# Fitting a minibinder to cytochrome c

How can a small protein cover a patch where oily side chains lie beside charged ones? This helical site on cytochrome c from Lacihabitans soyangensis mixes leucine, isoleucine, valine and phenylalanine with glutamate and lysine. Burying the first group is generally favorable, while burying the second has a cost unless polar partners are supplied.

Target sequence: MDEINNPSLNEINNPSLIKNVFGETLFKNNCAQCHNANASMLVGPGLAGIKERRDEEWLIKWIQNPQKVIQSGDKYAIKLFEKFNKTEMTAFTNFKEEEILAILEYIDEYNQSQKAIP

Starting binder, 94 residues: MDFFEEFIKKFKENSKEEKKRKKRFEKLLDKKAKKEGATNPFALLYVILLVIVQSGKSREEKKYFLKLAIKYAEKKGNDLVKEVLKRLIKKFFN

Every structure and binding effect here comes from computer modelling, not measurement. Each mutant carries swaps in the binder and is compared with the template, the best design up to that point.

## 1. F42S and R59M

Binder F42 rests against target K19, F22, E98, E99 and A102, and R59 against target L9. What do these swaps mean for target engagement?

Prediction: Probably far weaker engagement. No reliable bound arrangement emerges. Serine likely leaves much of the ring's space empty, though R59M may contribute.

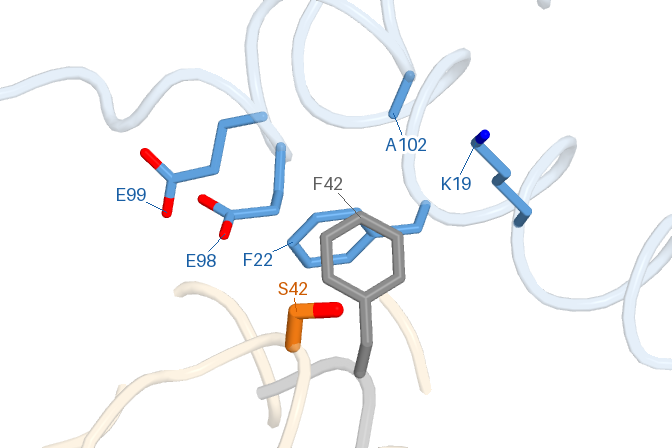
F42S beside target K19, F22, E98 and E99, with the old side chain gray, the new one orange and target residues blue. Here and below, any dashes link polar atoms that lie close in one sampled model; a bond that most other predictions lack is treated as absent in the text.

## 2. F42R, K91T and F92I

Besides replacing F42, this mutant changes K91, which touches target V21 and pairs with E24, and F92, which covers target S8, L9, E11, I12 and L17. Upgrade or downgrade?

Prediction: A large downgrade, with no convincing placement. Putting a charge beside target F22 while removing two rings and a salt bridge may cost too much.

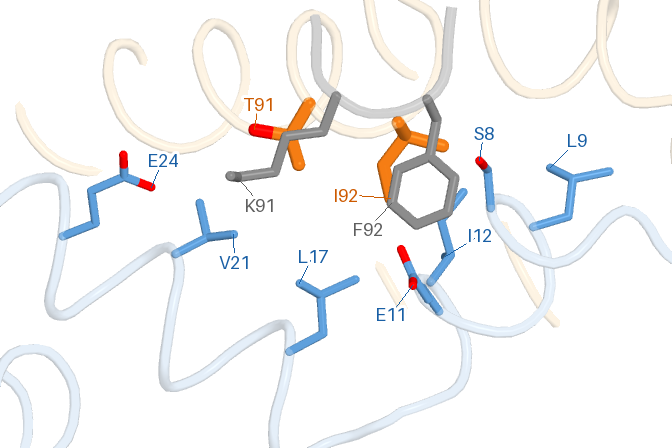
F92I and K91T near target I12, L17, V21 and E24.

## 3. P41K, L45F and L88G

Binder P41 and L45 both meet target F22, while L88 contacts target I12, L17 and V21. Does binding go up, go down or stay flat?

Prediction: Far down, and the docking becomes uncertain. Glycine removes an oily side chain and tends to destabilize helices, making it a plausible culprit among the three.

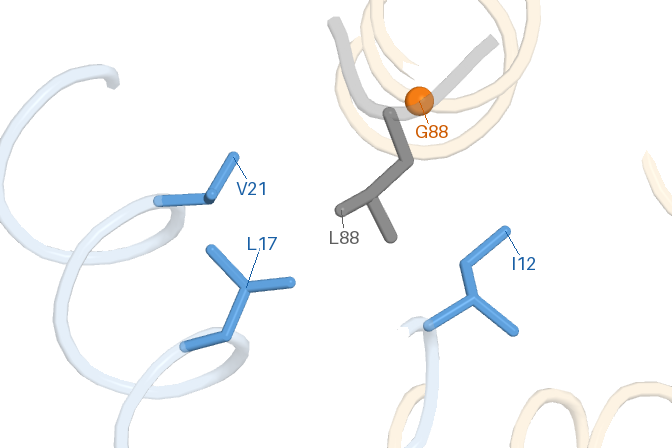
L88G overlaid on the template's pose, near target I12, L17 and V21.

## 4. L45K and V84T

Binder L45 leans on target F22, and V84 on target V21, F22 and T25. What happens to the interaction?

Prediction: It loosens greatly, leaving no dependable complex. Both swaps bring polar groups to the target's phenylalanine, which probably cannot compensate them for lost water.

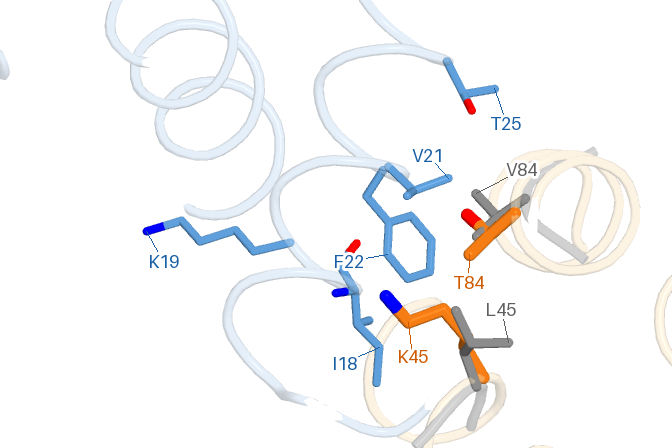
V84T and L45K overlaid on the template's pose, around target V21, F22 and T25.

## 5. F42L, L45I and K62P

Binder F42 and L45 share target F22, and K62 lies against target L9. Which way does affinity move?

Prediction: Upward, and this mutant becomes the template. L42 contacts target F22 and E98, I45 keeps F22, and P62 grazes I12. Binder Y46 gains target P15 and I18, while a few contacts elsewhere fade. The reshaped oily surface may seat better, but no single swap can be credited.

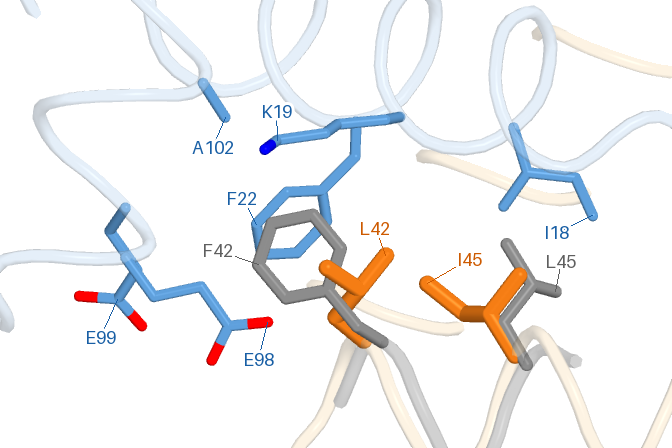
F42L and L45I near target I18, K19, F22 and E98.

## 6. E83H and R87Y

Binder E83 brushes target T25 and N29. R87 contacts target V21, forms a salt bridge with E24 and hydrogen-bonds to T25, despite the like charge of K28 nearby. Is affinity left intact?

Prediction: No, it drops sharply, and no clear binding mode remains. Tyrosine cannot reproduce arginine's charge pairing, which may explain part of the loss.

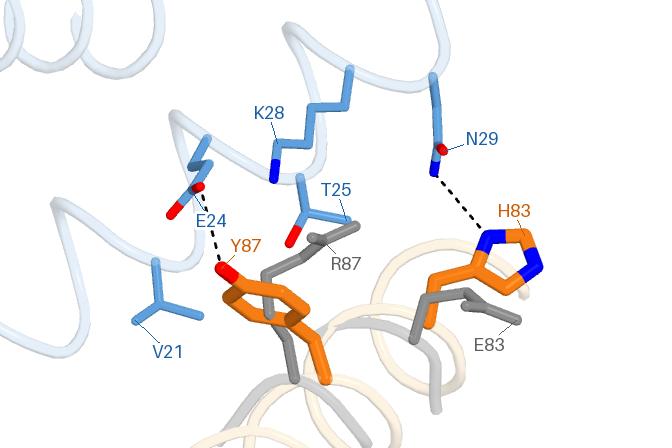
R87Y and E83H beside target E24, T25, K28 and N29.

## 7. Y46R, S58F and F93I

Binder Y46 covers target P15 and I18, F93 touches target I12, and S58 has no lasting partner. What follows for engagement?

Prediction: Probably little change, so the template stays. R46 keeps target I18, while F58 and I93 make no persistent contact. Binder L88 picks up target I12, perhaps offsetting the losses.

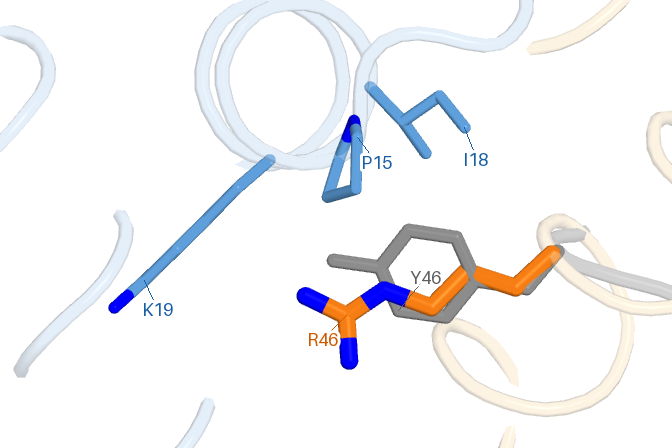
Y46R near target P15, I18 and K19.

## 8. P41V and S58R

Binder P41 only skims target F22, and S58 makes no regular contact. Is this an upgrade or a downgrade?

Prediction: A downgrade. V41 now rests on target F22, and R58 finds no steady partner. These contacts do not explain the decline.

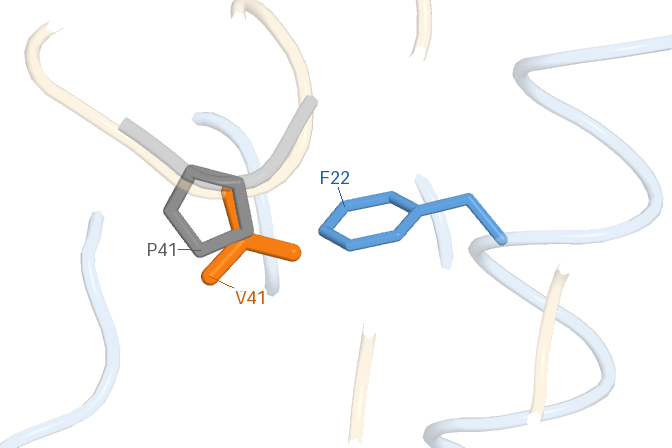
P41V beside target F22.

## 9. L49M and E83D

Binder L49 sits against target I12 and I18, while E83 lightly touches target T25 and N29. Up, down or flat for binding?

Prediction: Up, and both swaps pass into the template. M49 keeps both isoleucines, and D83 hydrogen-bonds to target N29. Binder L42 gains target K19, while K91 loses its salt bridge. Flexible methionine may fit more comfortably, or the shorter acid may be better aligned.

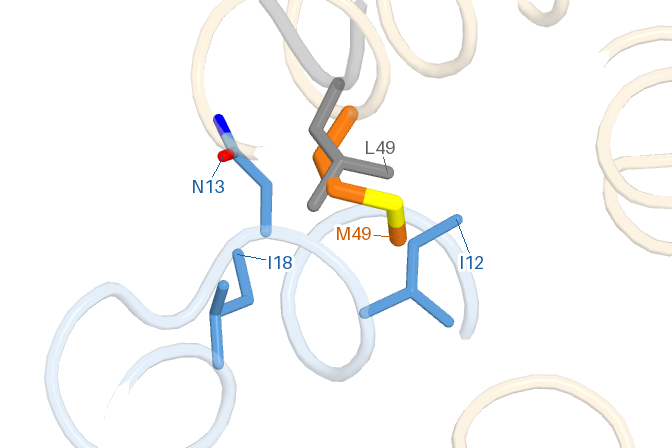
L49M among target I12, N13 and I18.

## 10. P41T and V84Y

Binder P41 now contacts target F22, and V84 nestles against target V21, F22 and T25. What do the swaps do to the interaction?

Prediction: They loosen it severely, with no trustworthy complex. Tyrosine is probably too large for valine's space, although P41T may also matter.

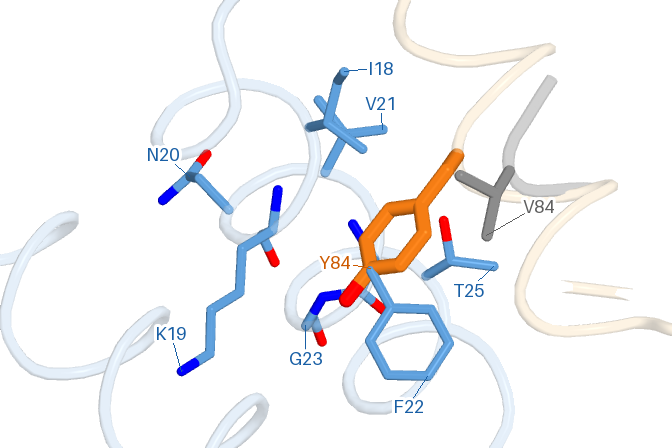
V84Y overlaid on the template's pose, near target V21, F22 and T25.

## 11. Y46V, L88E and K91R

Binder Y46 covers target P15 and I18 and hydrogen-bonds to the P15 backbone. L88 and K91 meet target V21, with K91 also reaching L17. Where does affinity head?

Prediction: Steeply downward, without a credible placement. Glutamate brings charge to an oily contact, and valine lacks tyrosine's reach and hydroxyl; either could hurt.

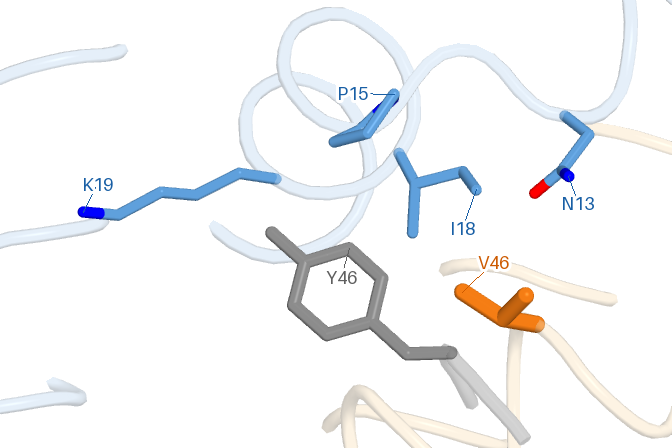
Y46V overlaid on the template's pose, near target P15 and I18.

## 12. L50W and V84L

Binder L50 hardly reaches target N13, while V84 meets target V21, F22 and T25. Does affinity survive intact?

Prediction: No, it falls a long way. W50 finds no lasting contact, and L84 keeps target V21 and F22 but loses T25. Binder L42 also loses target K19. Leucine may wedge the surfaces apart, though tryptophan's role is unresolved.

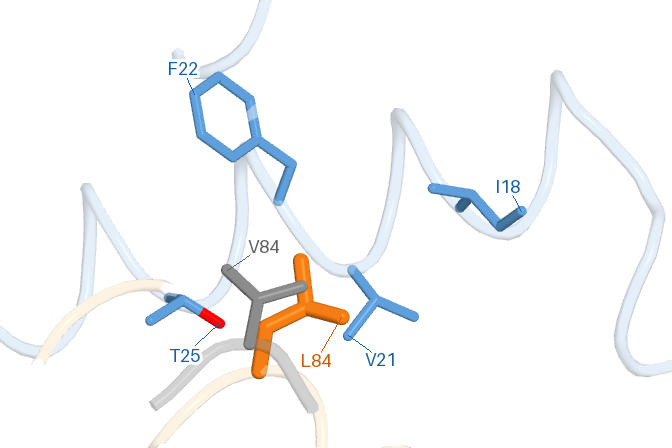
L50W's companion swap, V84L, beside target V21, F22 and T25.

## 13. L42Y, G56F and P62V

Binder L42 contacts target K19, F22 and E98, G56 grazes target L9, and P62 meets L9 and I12. How does engagement respond?

Prediction: It probably weakens. Y42 loses target E98, V62 loses I12, and F56 still only grazes L9. Binder Y46 lets go of target P15 and I18, possibly displaced by the larger neighbor at 42.

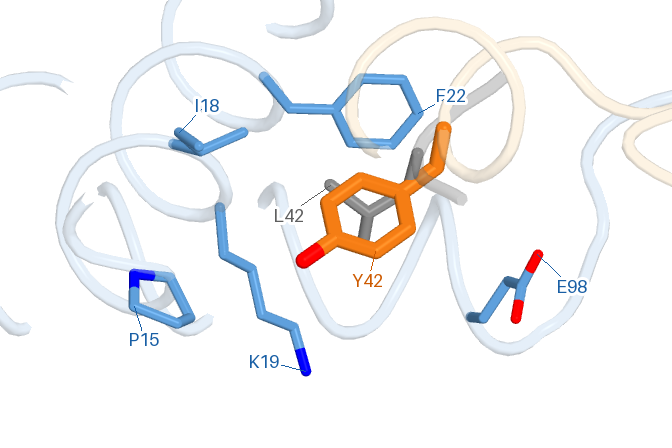
L42Y near target I18, K19, F22 and E98.

## 14. V84A and R87I

Binder V84 and R87 both touch target V21 and T25, with V84 also on F22 and R87 bonded to E24 and T25. Upgrade or downgrade?

Prediction: A downgrade. A84 reaches only target T25. I87 contacts V21, E24 and T25 but offers no polar bonds. That loss probably matters, even though binder K91 regains target E24.

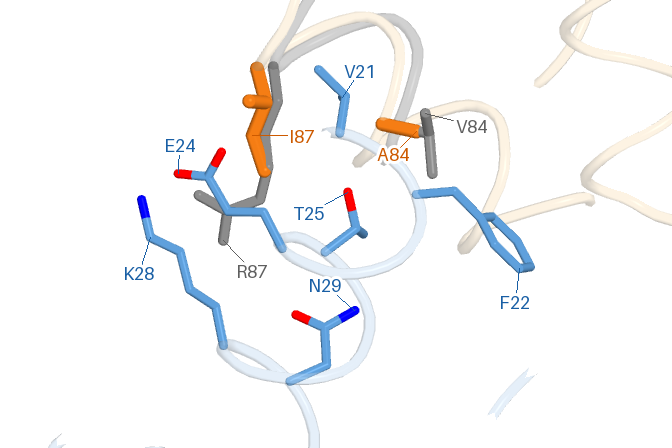
R87I and V84A near target V21, F22, E24 and T25.

## 15. L42Y, V84A and K91P

Binder L42 and V84 flank target F22, and K91 lies along target L17 and V21. Is binding up, down or flat?

Prediction: Far down, with no well-defined complex. Proline may disrupt the binder's fourth helix, compounding the changes around target F22.

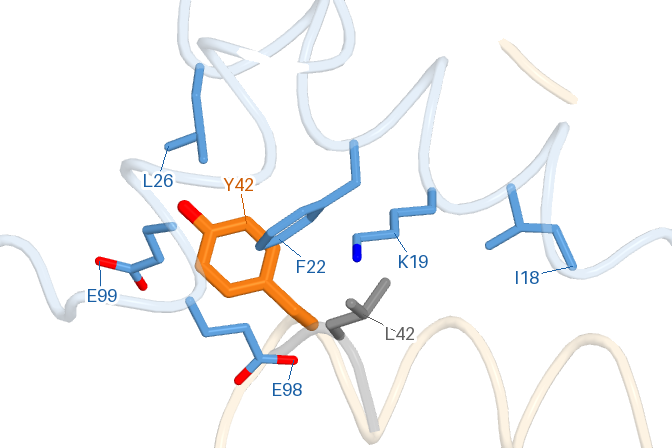
L42Y overlaid on the template's pose, near target K19, F22 and E98.

## 16. L80T, V84A and F92L

Binder L80 touches target F22 and L26, V84 touches V21, F22 and T25, and F92 covers E11, I12 and L17. What becomes of the interaction?

Prediction: It holds about level, and the template stays. T80 keeps target F22, A84 keeps T25, and L92 meets P7, I12 and L17. Binder V53 and L88 gain target I12 and L17 respectively, perhaps compensating for the smaller side chains.

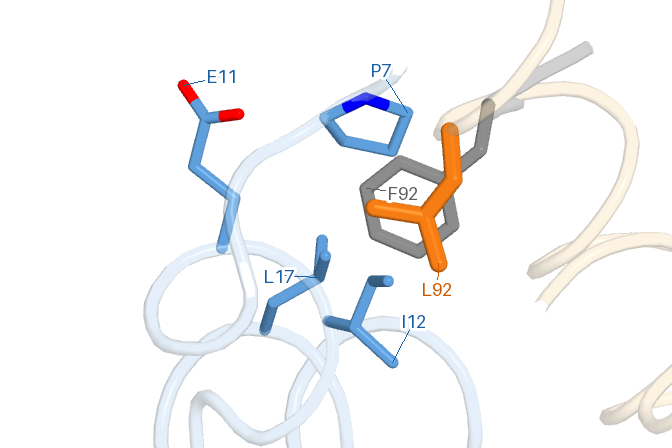
F92L among target P7, E11, I12 and L17.

## 17. V84A and F92L

Here binder L80 remains, while V84, beside target F22, and F92, over target I12 and L17, change as before. Which way does affinity go?

Prediction: Essentially nowhere, so neither swap is kept. A84 and L92 repeat their contacts from the previous mutant. The similar outcomes suggest that L80T matters little in this setting.

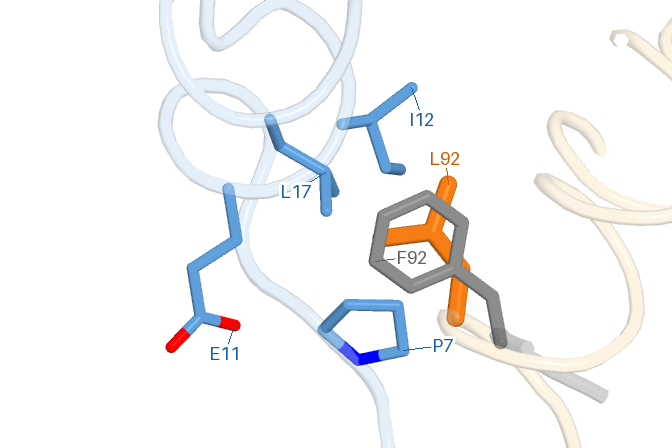
F92L with target P7, E11, I12 and L17.

## 18. P62A and V84Y

Binder P62 rests on target L9 and I12, and V84 on target V21, F22 and T25. Is affinity preserved?

Prediction: No, it drops heavily, and the binder has no reliable position. Both V84Y mutants fare this way with different companion swaps, strengthening the case for crowding at 84.

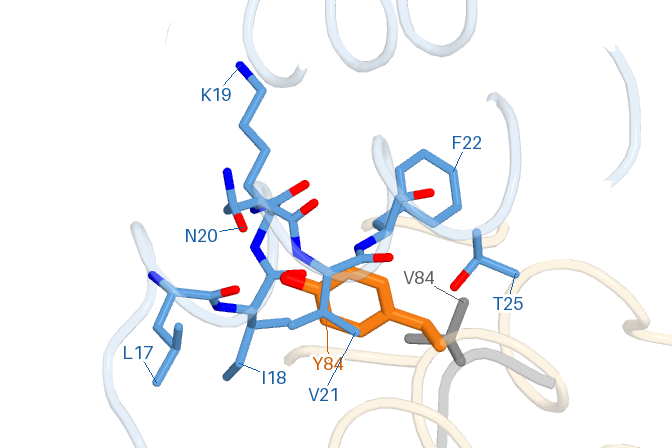
V84Y overlaid on the template's pose, beside target V21, F22 and T25.

## 19. P41W and F92I

Binder P41 touches target F22, and F92 covers target E11, I12 and L17. What is the consequence for engagement?

Prediction: Probably weaker engagement. I92 keeps the same partners, and W41 spreads over target I18, K19 and F22. The binder shifts, with T39 and N40 hydrogen-bonding to target E98 and E99, but L42 and I45 leave F22. Tryptophan may be displacing better-fitting contacts.

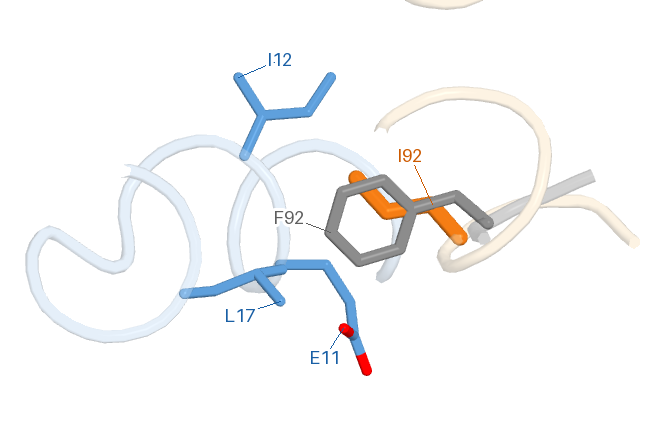
F92I beside target E11, I12 and L17.

## What does this target want?

The best design is mutant 9, carrying F42L, L45I, L49M, K62P and E83D. It is predicted to bind far better than the start, with a confidently modelled interface.

Final sequence: MDFFEEFIKKFKENSKEEKKRKKRFEKLLDKKAKKEGATNPLALIYVIMLVIVQSGKSREEPKYFLKLAIKYAEKKGNDLVKDVLKRLIKKFFN

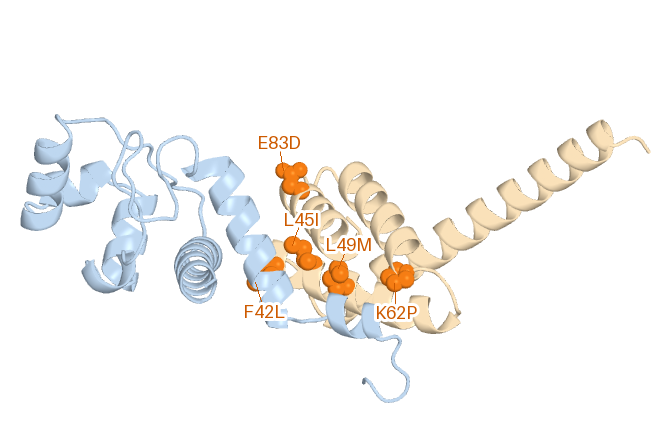
The final complex, with the target pale blue, the binder pale orange and side chains changed from the start as orange spheres.

The predictions favor modest nonpolar side chains around target F22, supplied by binder P41, L42, I45, L80 and V84. Binder M49, P62, L88 and F92 extend the oily cover across target L9, I12, L17, I18 and V21. Binder Y46 adds a backbone hydrogen bond to target P15, though a mutant with arginine there holds level. At the polar edge, the favored binder residues are R87 for target E24 and T25, and D83 for target N29.

Because swaps come in groups, the cautions are inferences. The predictions argue against enlarging binder 41 or 84, putting serine, arginine or tyrosine at 42, bringing charge to 45 or 88, removing R87, and placing glycine or proline within the fourth helix. Smaller side chains at 80, 84 and 92 can be tolerated together, but bring no predicted gain.